Engineer: The target is small ribosomal subunit protein bS6 from Tropheryma whipplei: MLGSPLREYELLVSLGSEFEPEAESRVRSLFTPVEPEGVTVKHLDVLGIRKFAYEIKGRNDGVCVVVRFLANAGSIAEIGRQMRLTEDVIRTKLLRVGRK

The starting nanobody, numbered sequentially along its chain, is: EVQLVESGGGLVQAGGFLRLSCELRGSDADLLGMAWFRQAPGKEREFVAGMTLDGDTPEFVKGRFTISRDNAKSTVYLQMSSLKPEDTAIYFCARTDDFLFTKSHRDFDYWGRGTQVTVSS

Co-folded model of the target and the binder:
Amino acid sequence: MLGSPLREYELLVSLGSEFEPEAESRVRSLFTPVEPEGVTVKHLDVLGIRKFAYEIKGRNDGVCVVVRFLANAGSIAEIGRQMRLTEDVIRTKLLRVGRK
Amino acid sequence: EVQLVESGGGLVQAGGFLRLSCELRGSDADLLGMAWFRQAPGKEREFVAGMTLDGDTPEFVKGRFTISRDNAKSTVYLQMSSLKPEDTAIYFCARTDDFLFTKSHRDFDYWGRGTQVTVSS
């Protein structure tokens, strides 16, 4: 689809807790392949270690990172593919900013 | 807010087919990670088929059930063929906001109320 509108998103990414010292750089590297396709990272914030409501991949917690970015629909799909290629990422949650 | 509404269930003879629909309604009706689960009496809810946002389609009953989507209608479908009595169950549509969903129902945040499929011999 040509000309899909850019929308603002918030993505919560949880990495294994052992990656806390490198959390920012690891998450930023997941966006590097998609930035040439029009993805613009506006803000990246490391929230620290959080407990999950249930065990995920043998883990009860993870280091949580929030990324705010602009993207179109095709780029969102590619971001999802990037997240699935690494074993560092335990969990994600995507939210479209400004949806009423 | 998003509501998932299943339809298309019913009674069908073995060897028959059905097409289930799941329409997303509400202010947050985007199709994201979508899946169908089913639950027969006395059994645990089990994964039937799913579709990631980027189009990967893991399936449980490979070859007989096909998942598809229509983004313009905010609708996901389950095409069921060669139905067998053991396919009798309530079928649920589910959505997750997670790119990394598995076949576990715990990965899904939003659920419909289900539609009954009954396959007679």
């Amino acid at each position: 689809m040509l000309g899909s509108p850019l929308r603002e998103y918030e993505l919560l990414v949880s990495l294994g807790s052992e990656f806390e010292p490198e959390a920012e750089s690891r998450v930023r590297s997941l966006f590097t392949p998609v930035e040439p396709e029009g993805v613009t990272v506006k803000h990246l914030d490391v929230l620290g270690i959080r407990k999950f409501a249930y065990e995920i991949k043998g883990r009860n917690d993870g280091v949580c990172v929030v990324v705010r970015f602009l993207a179109n629909a095709g780029s969102i799909a590619e971001i999802g593919r990037q997240m699935r290629l690494t074993e560092d990422v335990i969990r994600t949650k995507l939210l479209r900013v400004g949806r009423k | 807010e998003v509501q998932l509404v299943e339809s298309g269930g019913g009674l069908v003879q073995a060897g028959g087919f059905l097409r289930l629909s799941c329409e997303l309604r509400g202010s947050d009706a985007d199709l994201l990670g979508m899946a169908w689960f089913r639950q027969a009496p006395g059994k645990e809810r089990e994964f039937v088929a799913g579709m990631t946002l980027d189009g990967d389609t893991p399936e449980f009953v490979k070859g007989r059930f096909t998942i598809s989507r229509d983004n313009a209608k905010s609708t996901v479908y389950l095409q069921m063929s060669s139905l067998k009595p053991e396919d009798t169950a309530i079928y649920f549509c589910a959505r997750t906001d997670d790119f990394l969903f598995t076949k576990s129902h715990r990965d899904f945040d939003y659920w419909g109320r289900g539609t009954q499929v009954t396959v007679s011999s």

Analyst: All structures and binding effects discussed here are computed predictions, not measurements.

Engineer: The first candidate has threonine in place of Asp98 and tyrosine in place of Phe99, in the binder's CDR3. Asp98 touches target Arg91 and hydrogen-bonds to Thr92; Phe99 sits among target Leu11, Ile76, Ile79, Met83 and Leu94. What happens?

Analyst: The pair is expected to hurt badly, and no reliable pose emerges. Tyrosine's hydroxyl may suit that greasy pocket poorly, though losing Asp98 could also matter.

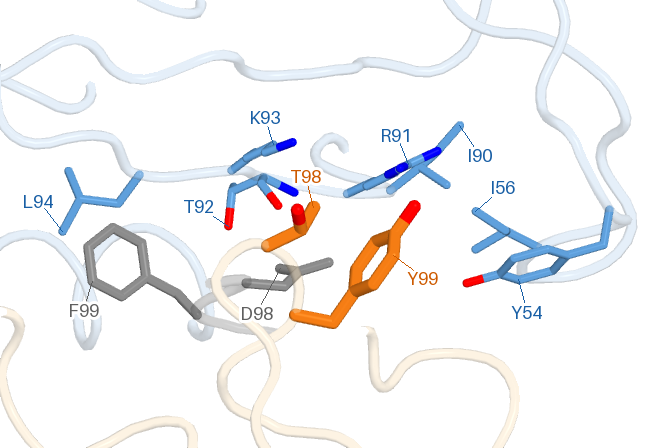
Tyrosine in place of Phe99 and threonine in place of Asp98 are overlaid, old side chains gray and new orange, near target Arg91, Thr92 and Leu94 in blue. In every panel, a dashed line is a polar contact in that particular model; the description keeps to bonds found in a majority of the models.

Engineer: What about isoleucine in place of Ala29 in CDR1 and valine in place of Leu53 in CDR2? Ala29 has no steady contact; Leu53 rests against target helix residues Ile76 and Ala77.

Analyst: This is expected to help, and becomes the working design. Ile29 reaches target Leu94, Leu95 and Arg96, Val53 keeps Ala77, and binder Asp56 gains a salt bridge to target Arg84. The added hydrophobic coverage may contribute.

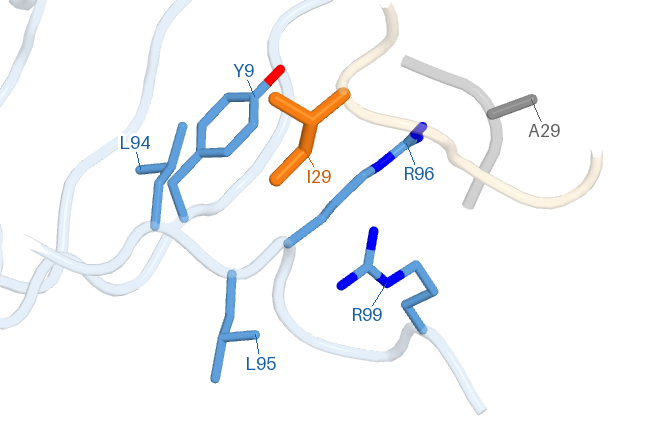
Isoleucine in place of Ala29 is overlaid near target Leu94, Leu95 and Arg96.

Engineer: Next comes lysine in place of Pro58, which lacks steady contact, and leucine in place of Asp97, whose backbone hydrogen-bonds to that of target Leu94.

Analyst: Together they are expected to help, and both carry forward. Lys58 stays off the target, while Leu97 keeps the backbone bond and lies against target Lys93, plausibly using that lysine's hydrocarbon stem.

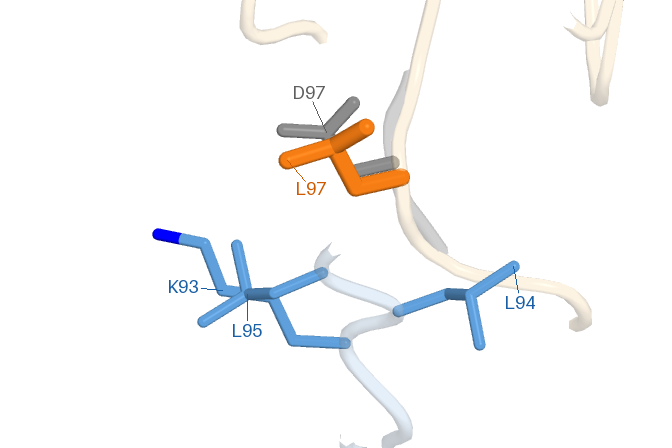
Leucine in place of Asp97 appears with target Lys93, Leu94 and Leu95.

Engineer: And threonine in place of Ser27, with aspartate in place of Val53? Ser27 hydrogen-bonds to target Arg99, and Val53 touches target Ala77.

Analyst: That is expected to hurt severely. The binder has no dependable placement, perhaps because a charge against the nonpolar helix surface is costly to strip of water.

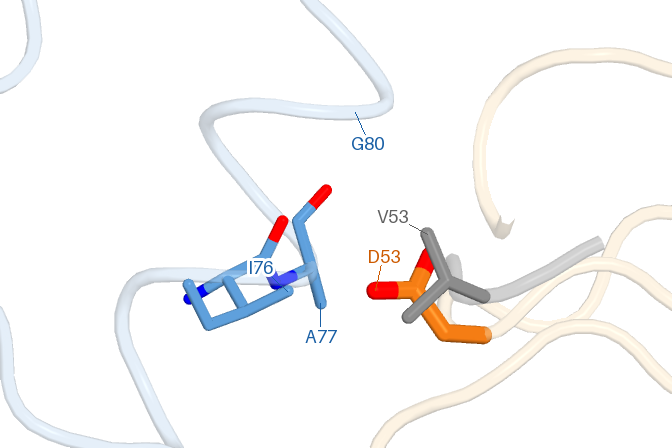
Aspartate in place of Val53 is overlaid near target Ile76, Ala77 and Gly80.

Engineer: Consider leucine in place of Ser27, asparagine in place of Asp54 and leucine in place of Arg106. On the target, the originals respectively hydrogen-bond to Arg99, form a salt bridge with Arg84 and contact Tyr54.

Analyst: The trio is expected to hurt greatly. Leu27 only grazes Arg99, Asn54 trades the salt bridge for a hydrogen bond, and Leu106 retains Tyr54. Weaker polar pairing with the target's arginines is a plausible cause.

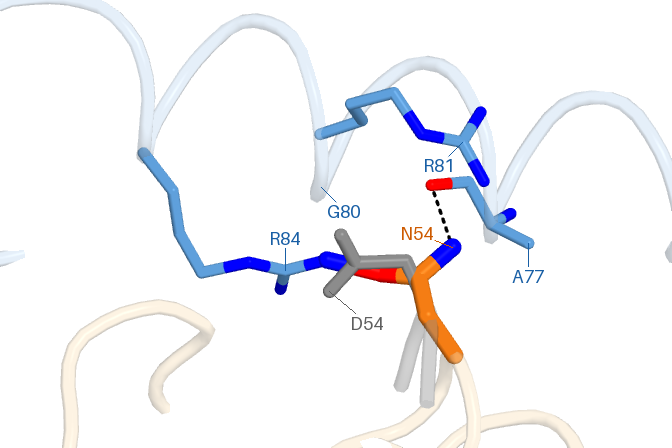
Asparagine in place of Asp54 is shown with target Ala77, Arg81 and Arg84.

Engineer: How about glycine in place of Asp30, threonine in place of Gly33 and methionine in place of Asp56? Asp30 pairs with target Arg7 and Tyr9, Gly33 has no steady partner, and Asp56 forms a salt bridge with target Arg84.

Analyst: These are expected to help, and all enter the working design. Gly30 and Thr33 make no steady contact, Met56 lies along Arg84, and binder Ile29 regains lost contacts with target Leu94 and Leu95. Better packing may outweigh the surrendered salt bridges.

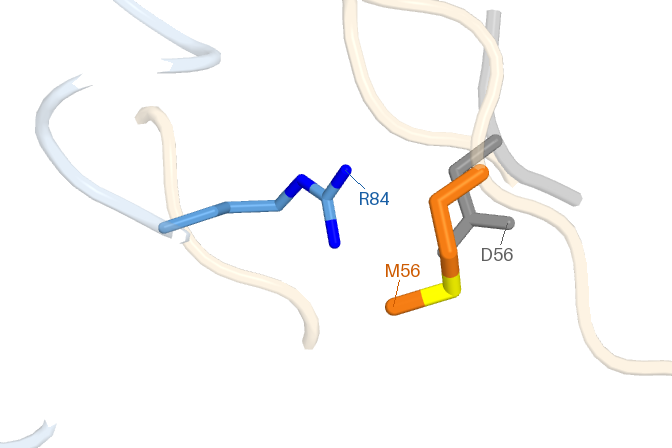
Methionine in place of Asp56 is drawn beside target Arg84.

Engineer: Now take glycine in place of Asp28 and serine in place of Asp109. Asp28 touches target Arg96 and bonds through its backbone to Arg7; Asp109 just brushes target Lys93.

Analyst: They are expected to hurt considerably. Neither new residue holds a contact, and the binder shifts. Glycine may leave CDR1 too flexible.

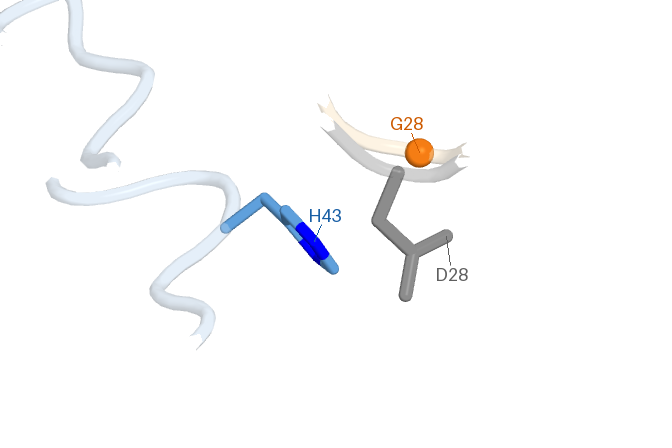
Glycine in place of Asp28 is overlaid, with target His43 drawn.

Engineer: What of phenylalanine in place of Asp54 and tyrosine in place of Phe99? Asp54 meets target Arg81 and Arg84, while Phe99 occupies the hydrophobic pocket.

Analyst: This candidate is expected to hurt badly, with no trustworthy pose. Removing a salt bridge and burying a hydroxyl could each be responsible.

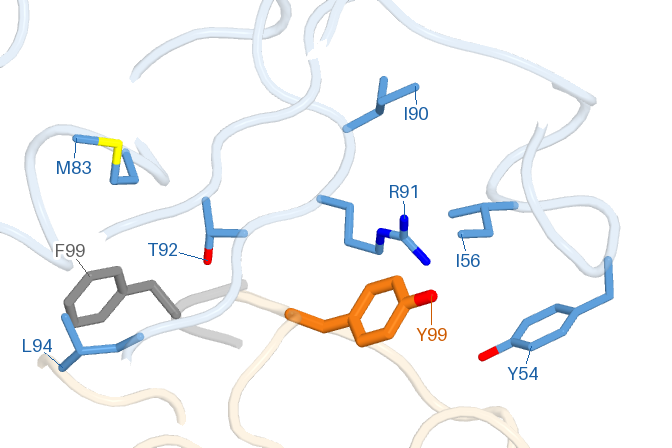
Tyrosine in place of Phe99 is overlaid near target Met83, Thr92 and Leu94.

Engineer: Suppose we have glutamate in place of Asp54, the partner of target Arg84, and phenylalanine in place of Leu100, which nestles among target Met83, Arg84, Val89, Ile90 and Arg91.

Analyst: That is expected to hurt. Glu54 keeps the salt bridge but loses target Arg81; Phe100 exchanges target Ile90 for Thr92, and binder Phe99 loses target Leu94. The larger side chains may disturb a close fit.

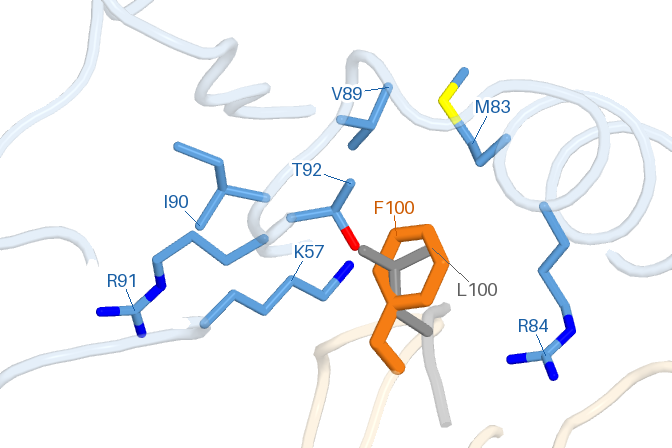
Phenylalanine in place of Leu100 appears with target Met83, Arg84, Val89 and Arg91.

Engineer: At the same positions, with the same starting contacts, what about asparagine in place of Asp54 and serine in place of Leu100?

Analyst: These are expected to hurt severely, and the binding arrangement becomes uncertain. The likely cost is giving up a charge pair and hydrophobic packing together.

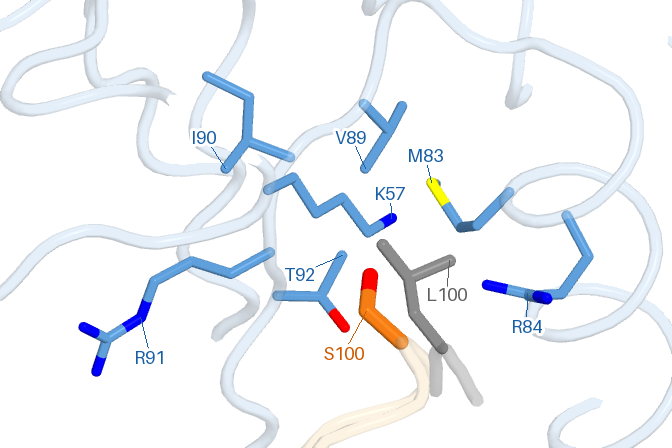
Serine in place of Leu100 is shown with target Met83, Val89 and Ile90.

Engineer: Next is aspartate in place of Leu97, which touches target Lys93, with leucine in place of Phe99 in the pocket.

Analyst: Predicted binding is essentially unchanged, so the working design stays. Asp97 keeps its backbone bond but loses Lys93. Leu99 retains target Leu11, Gly80 and Leu94 and the backbone bond to Thr92. The pocket apparently needs no aromatic ring, though the two effects could offset each other.

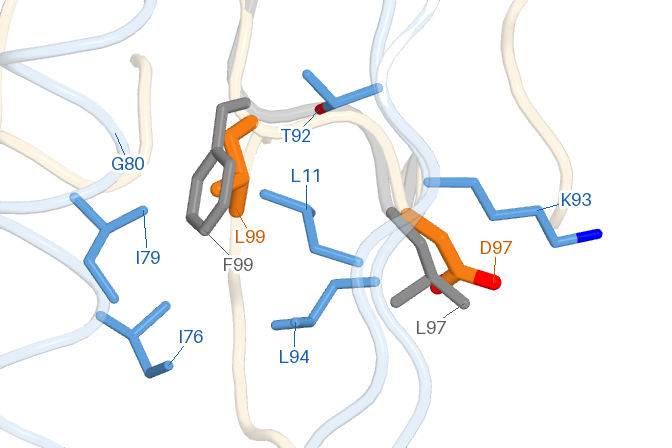
Leucine in place of Phe99 and aspartate in place of Leu97 appear with target Leu11, Lys93 and Leu94.

Engineer: What about arginine in place of Ile29, methionine in place of Leu97 and tyrosine in place of Leu100? The originals cover target Leu94 through Arg96, Lys93 and the Met83 patch, respectively.

Analyst: The combination is expected to hurt greatly. Without a credible pose, I can only infer that bulkier, more polar groups at 29 and 100 fit poorly.

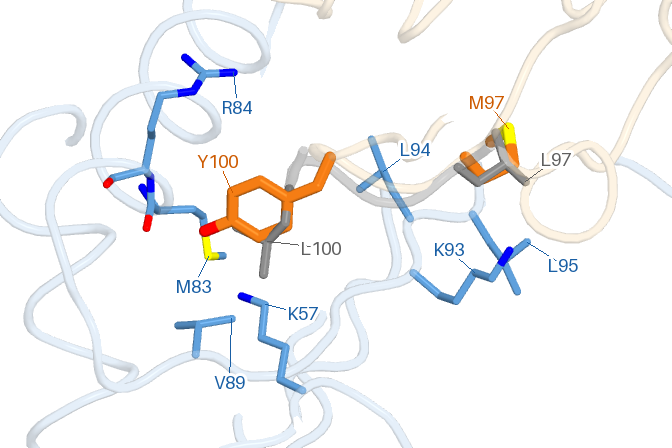
Tyrosine in place of Leu100 and methionine in place of Leu97 are drawn with target Met83, Val89 and Lys93.

Engineer: And arginine in place of Val53, glycine in place of Arg106 and tryptophan in place of Asp107? Val53 touches target Ala77; the others hydrogen-bond to target Tyr54, Arg106 through its backbone.

Analyst: They are expected to hurt badly, leaving no reliable complex. Crowding at the helix or disruption around Tyr54 could explain it.

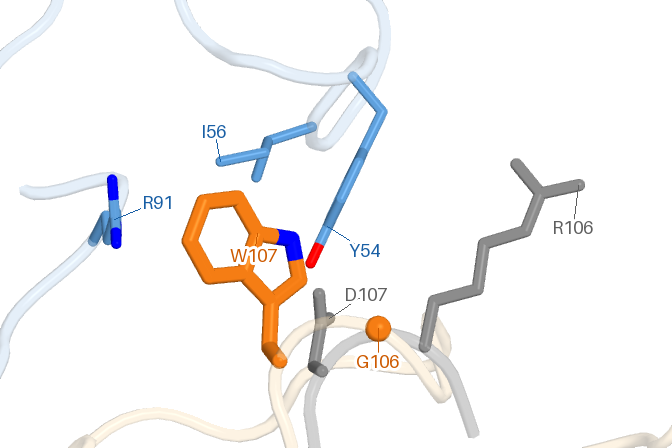
Tryptophan in place of Asp107 and glycine in place of Arg106 appear with target Tyr54, Ile56 and Arg91.

Engineer: How does phenylalanine in place of Val53 fare with tyrosine in place of Asp107, again starting from contacts with target Ala77 and Tyr54?

Analyst: It is expected to hurt substantially. Phe53 spreads along the target helix, and Tyr107 touches target Tyr54 and Ile56. However, the hydrogen bond from 107 disappears and binder Asp54 loses target Arg81, so extra contact may not repay the disturbed polar interactions.

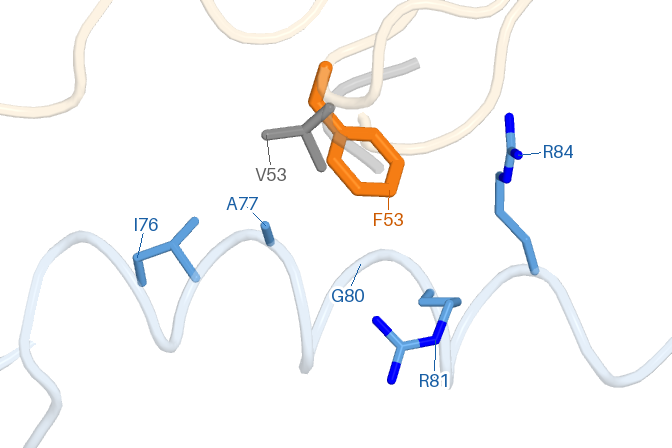
Phenylalanine in place of Val53 is shown with target Ala77, Gly80, Arg81 and Arg84.

Engineer: Consider valine in place of Leu97, beside target Lys93, and arginine in place of Leu100, on the target's Met83 patch.

Analyst: This pair is expected to hurt severely. Val97 preserves its contacts, but Arg100 keeps none of leucine's packing and only hydrogen-bonds to the backbone of target Ile90. That suggests position 100, where a positive charge would neighbor target Arg84 and Arg91.

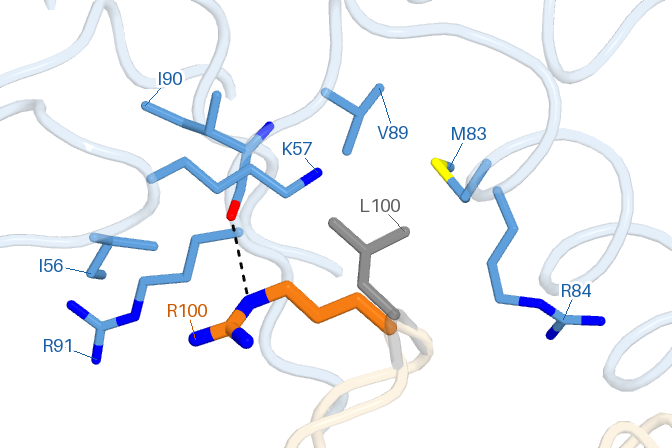
Arginine in place of Leu100 appears with target Arg84, Ile90 and Arg91.

Engineer: From those same contacts, what about isoleucine in place of Leu97 and tryptophan in place of Leu100?

Analyst: They are expected to hurt greatly, and no convincing pose results. Tryptophan is probably too large, although isoleucine's branching may contribute.

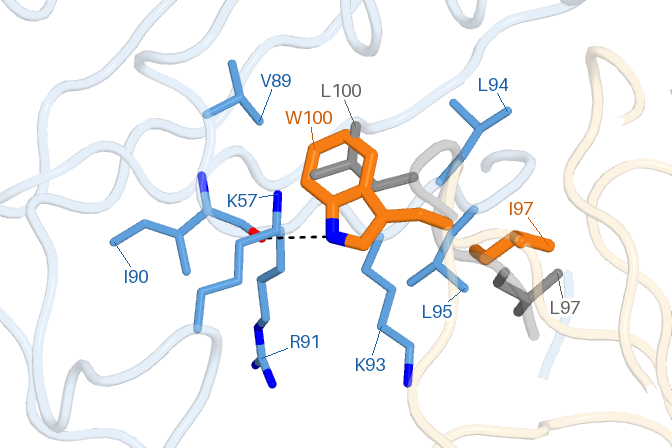
Tryptophan in place of Leu100 and isoleucine in place of Leu97 are drawn with target Val89, Arg91 and Lys93.

Engineer: Now take valine in place of Leu32, leucine in place of Phe99 and methionine in place of Phe101. Leu32 touches target Leu94, Phe99 fills the pocket, and Phe101 has no steady contact.

Analyst: The set is expected to help, and becomes the working design. Val32 and Met101 hold no contacts, Leu99 sits in the pocket, and binder Leu31 now meets target Tyr9, Ile76 and Leu94. Smaller neighbors may let Leu31 settle in, but no single replacement can take the credit.

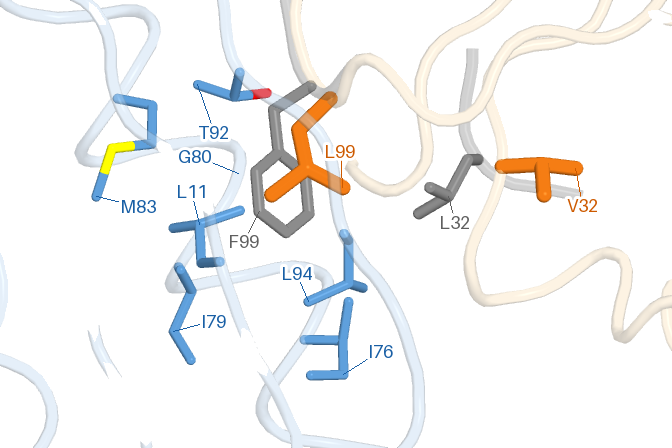
Leucine in place of Phe99 and valine in place of Leu32 appear with target Leu11, Gly80 and Leu94.

Engineer: What of glutamate in place of Asp54, phenylalanine in place of Leu97 and histidine in place of Leu99? The originals meet target Arg84, Lys93 and the Leu11 pocket, respectively.

Analyst: That is expected to hurt badly. The binder's placement is unresolved; polar histidine in a hydrophobic pocket is one plausible cause.

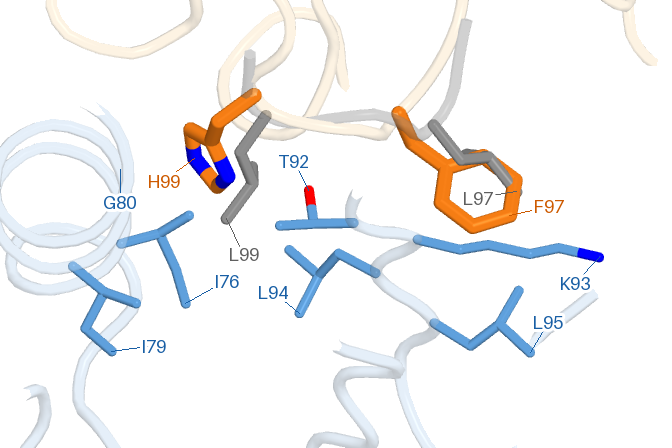
Histidine in place of Leu99 and phenylalanine in place of Leu97 are overlaid near target Gly80, Lys93 and Leu94.

Engineer: And glutamate in place of Gly26, serine in place of Asp54 and phenylalanine in place of Leu99? Gly26 has no steady partner, Asp54 pairs with target Arg84, and Leu99 occupies the pocket.

Analyst: These are expected to hurt severely, with no dependable pose. Phenylalanine fits at 99 in earlier designs, so suspicion falls more on the lost salt bridge or the change at 26.

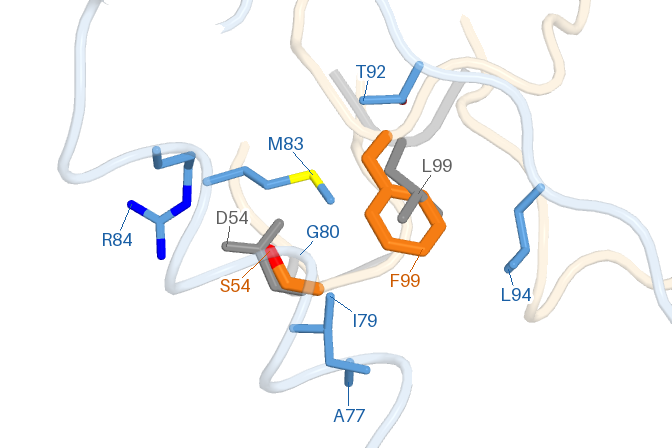
Phenylalanine in place of Leu99 and serine in place of Asp54 are overlaid near target Met83, Arg84 and Leu94.

Engineer: Which design comes out best overall?

Analyst: The working design, predicted to bind far better than the start and with a confidently modelled interface, is: EVQLVESGGGLVQAGGFLRLSCELRGSDIGLVTMAWFRQAPGKEREFVAGMTVDGMTKEFVKGRFTISRDNAKSTVYLQMSSLKPEDTAIYFCARTLDLLMTKSHRDFDYWGRGTQVTVSS

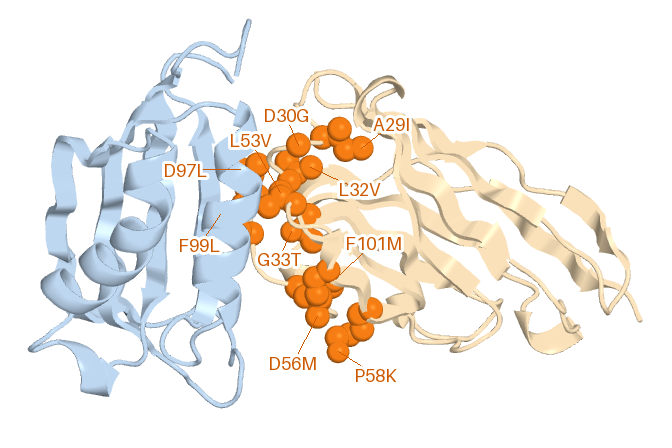
The whole final complex shows the target in pale blue and the binder in pale orange, with side chains that differ from the start as orange spheres.

Engineer: So what does this target want from a binder?

Analyst: The predictions favor a CDR3 that hydrogen-bonds along the target strand at Thr92 and Leu94, using Asp98 and the backbones of 97 and 99. Leucine suits 97 and 100, while 99 takes leucine or phenylalanine. Around that core, they favor binder Leu31 against target Tyr9, Ile76 and Leu94, a compact nonpolar residue at 53, binder Asp54 and Met56 at target Arg84, and binder Arg106 and Asp107 at target Tyr54.

They disfavor polar groups at 99, aromatic or polar residues at 100, charged or aromatic residues at 53, and replacing Asp54 or Asp107. Because every candidate combines replacements, these preferences are inferences, but they point toward snug, moderately sized hydrophobic side chains supported by well-placed aspartates.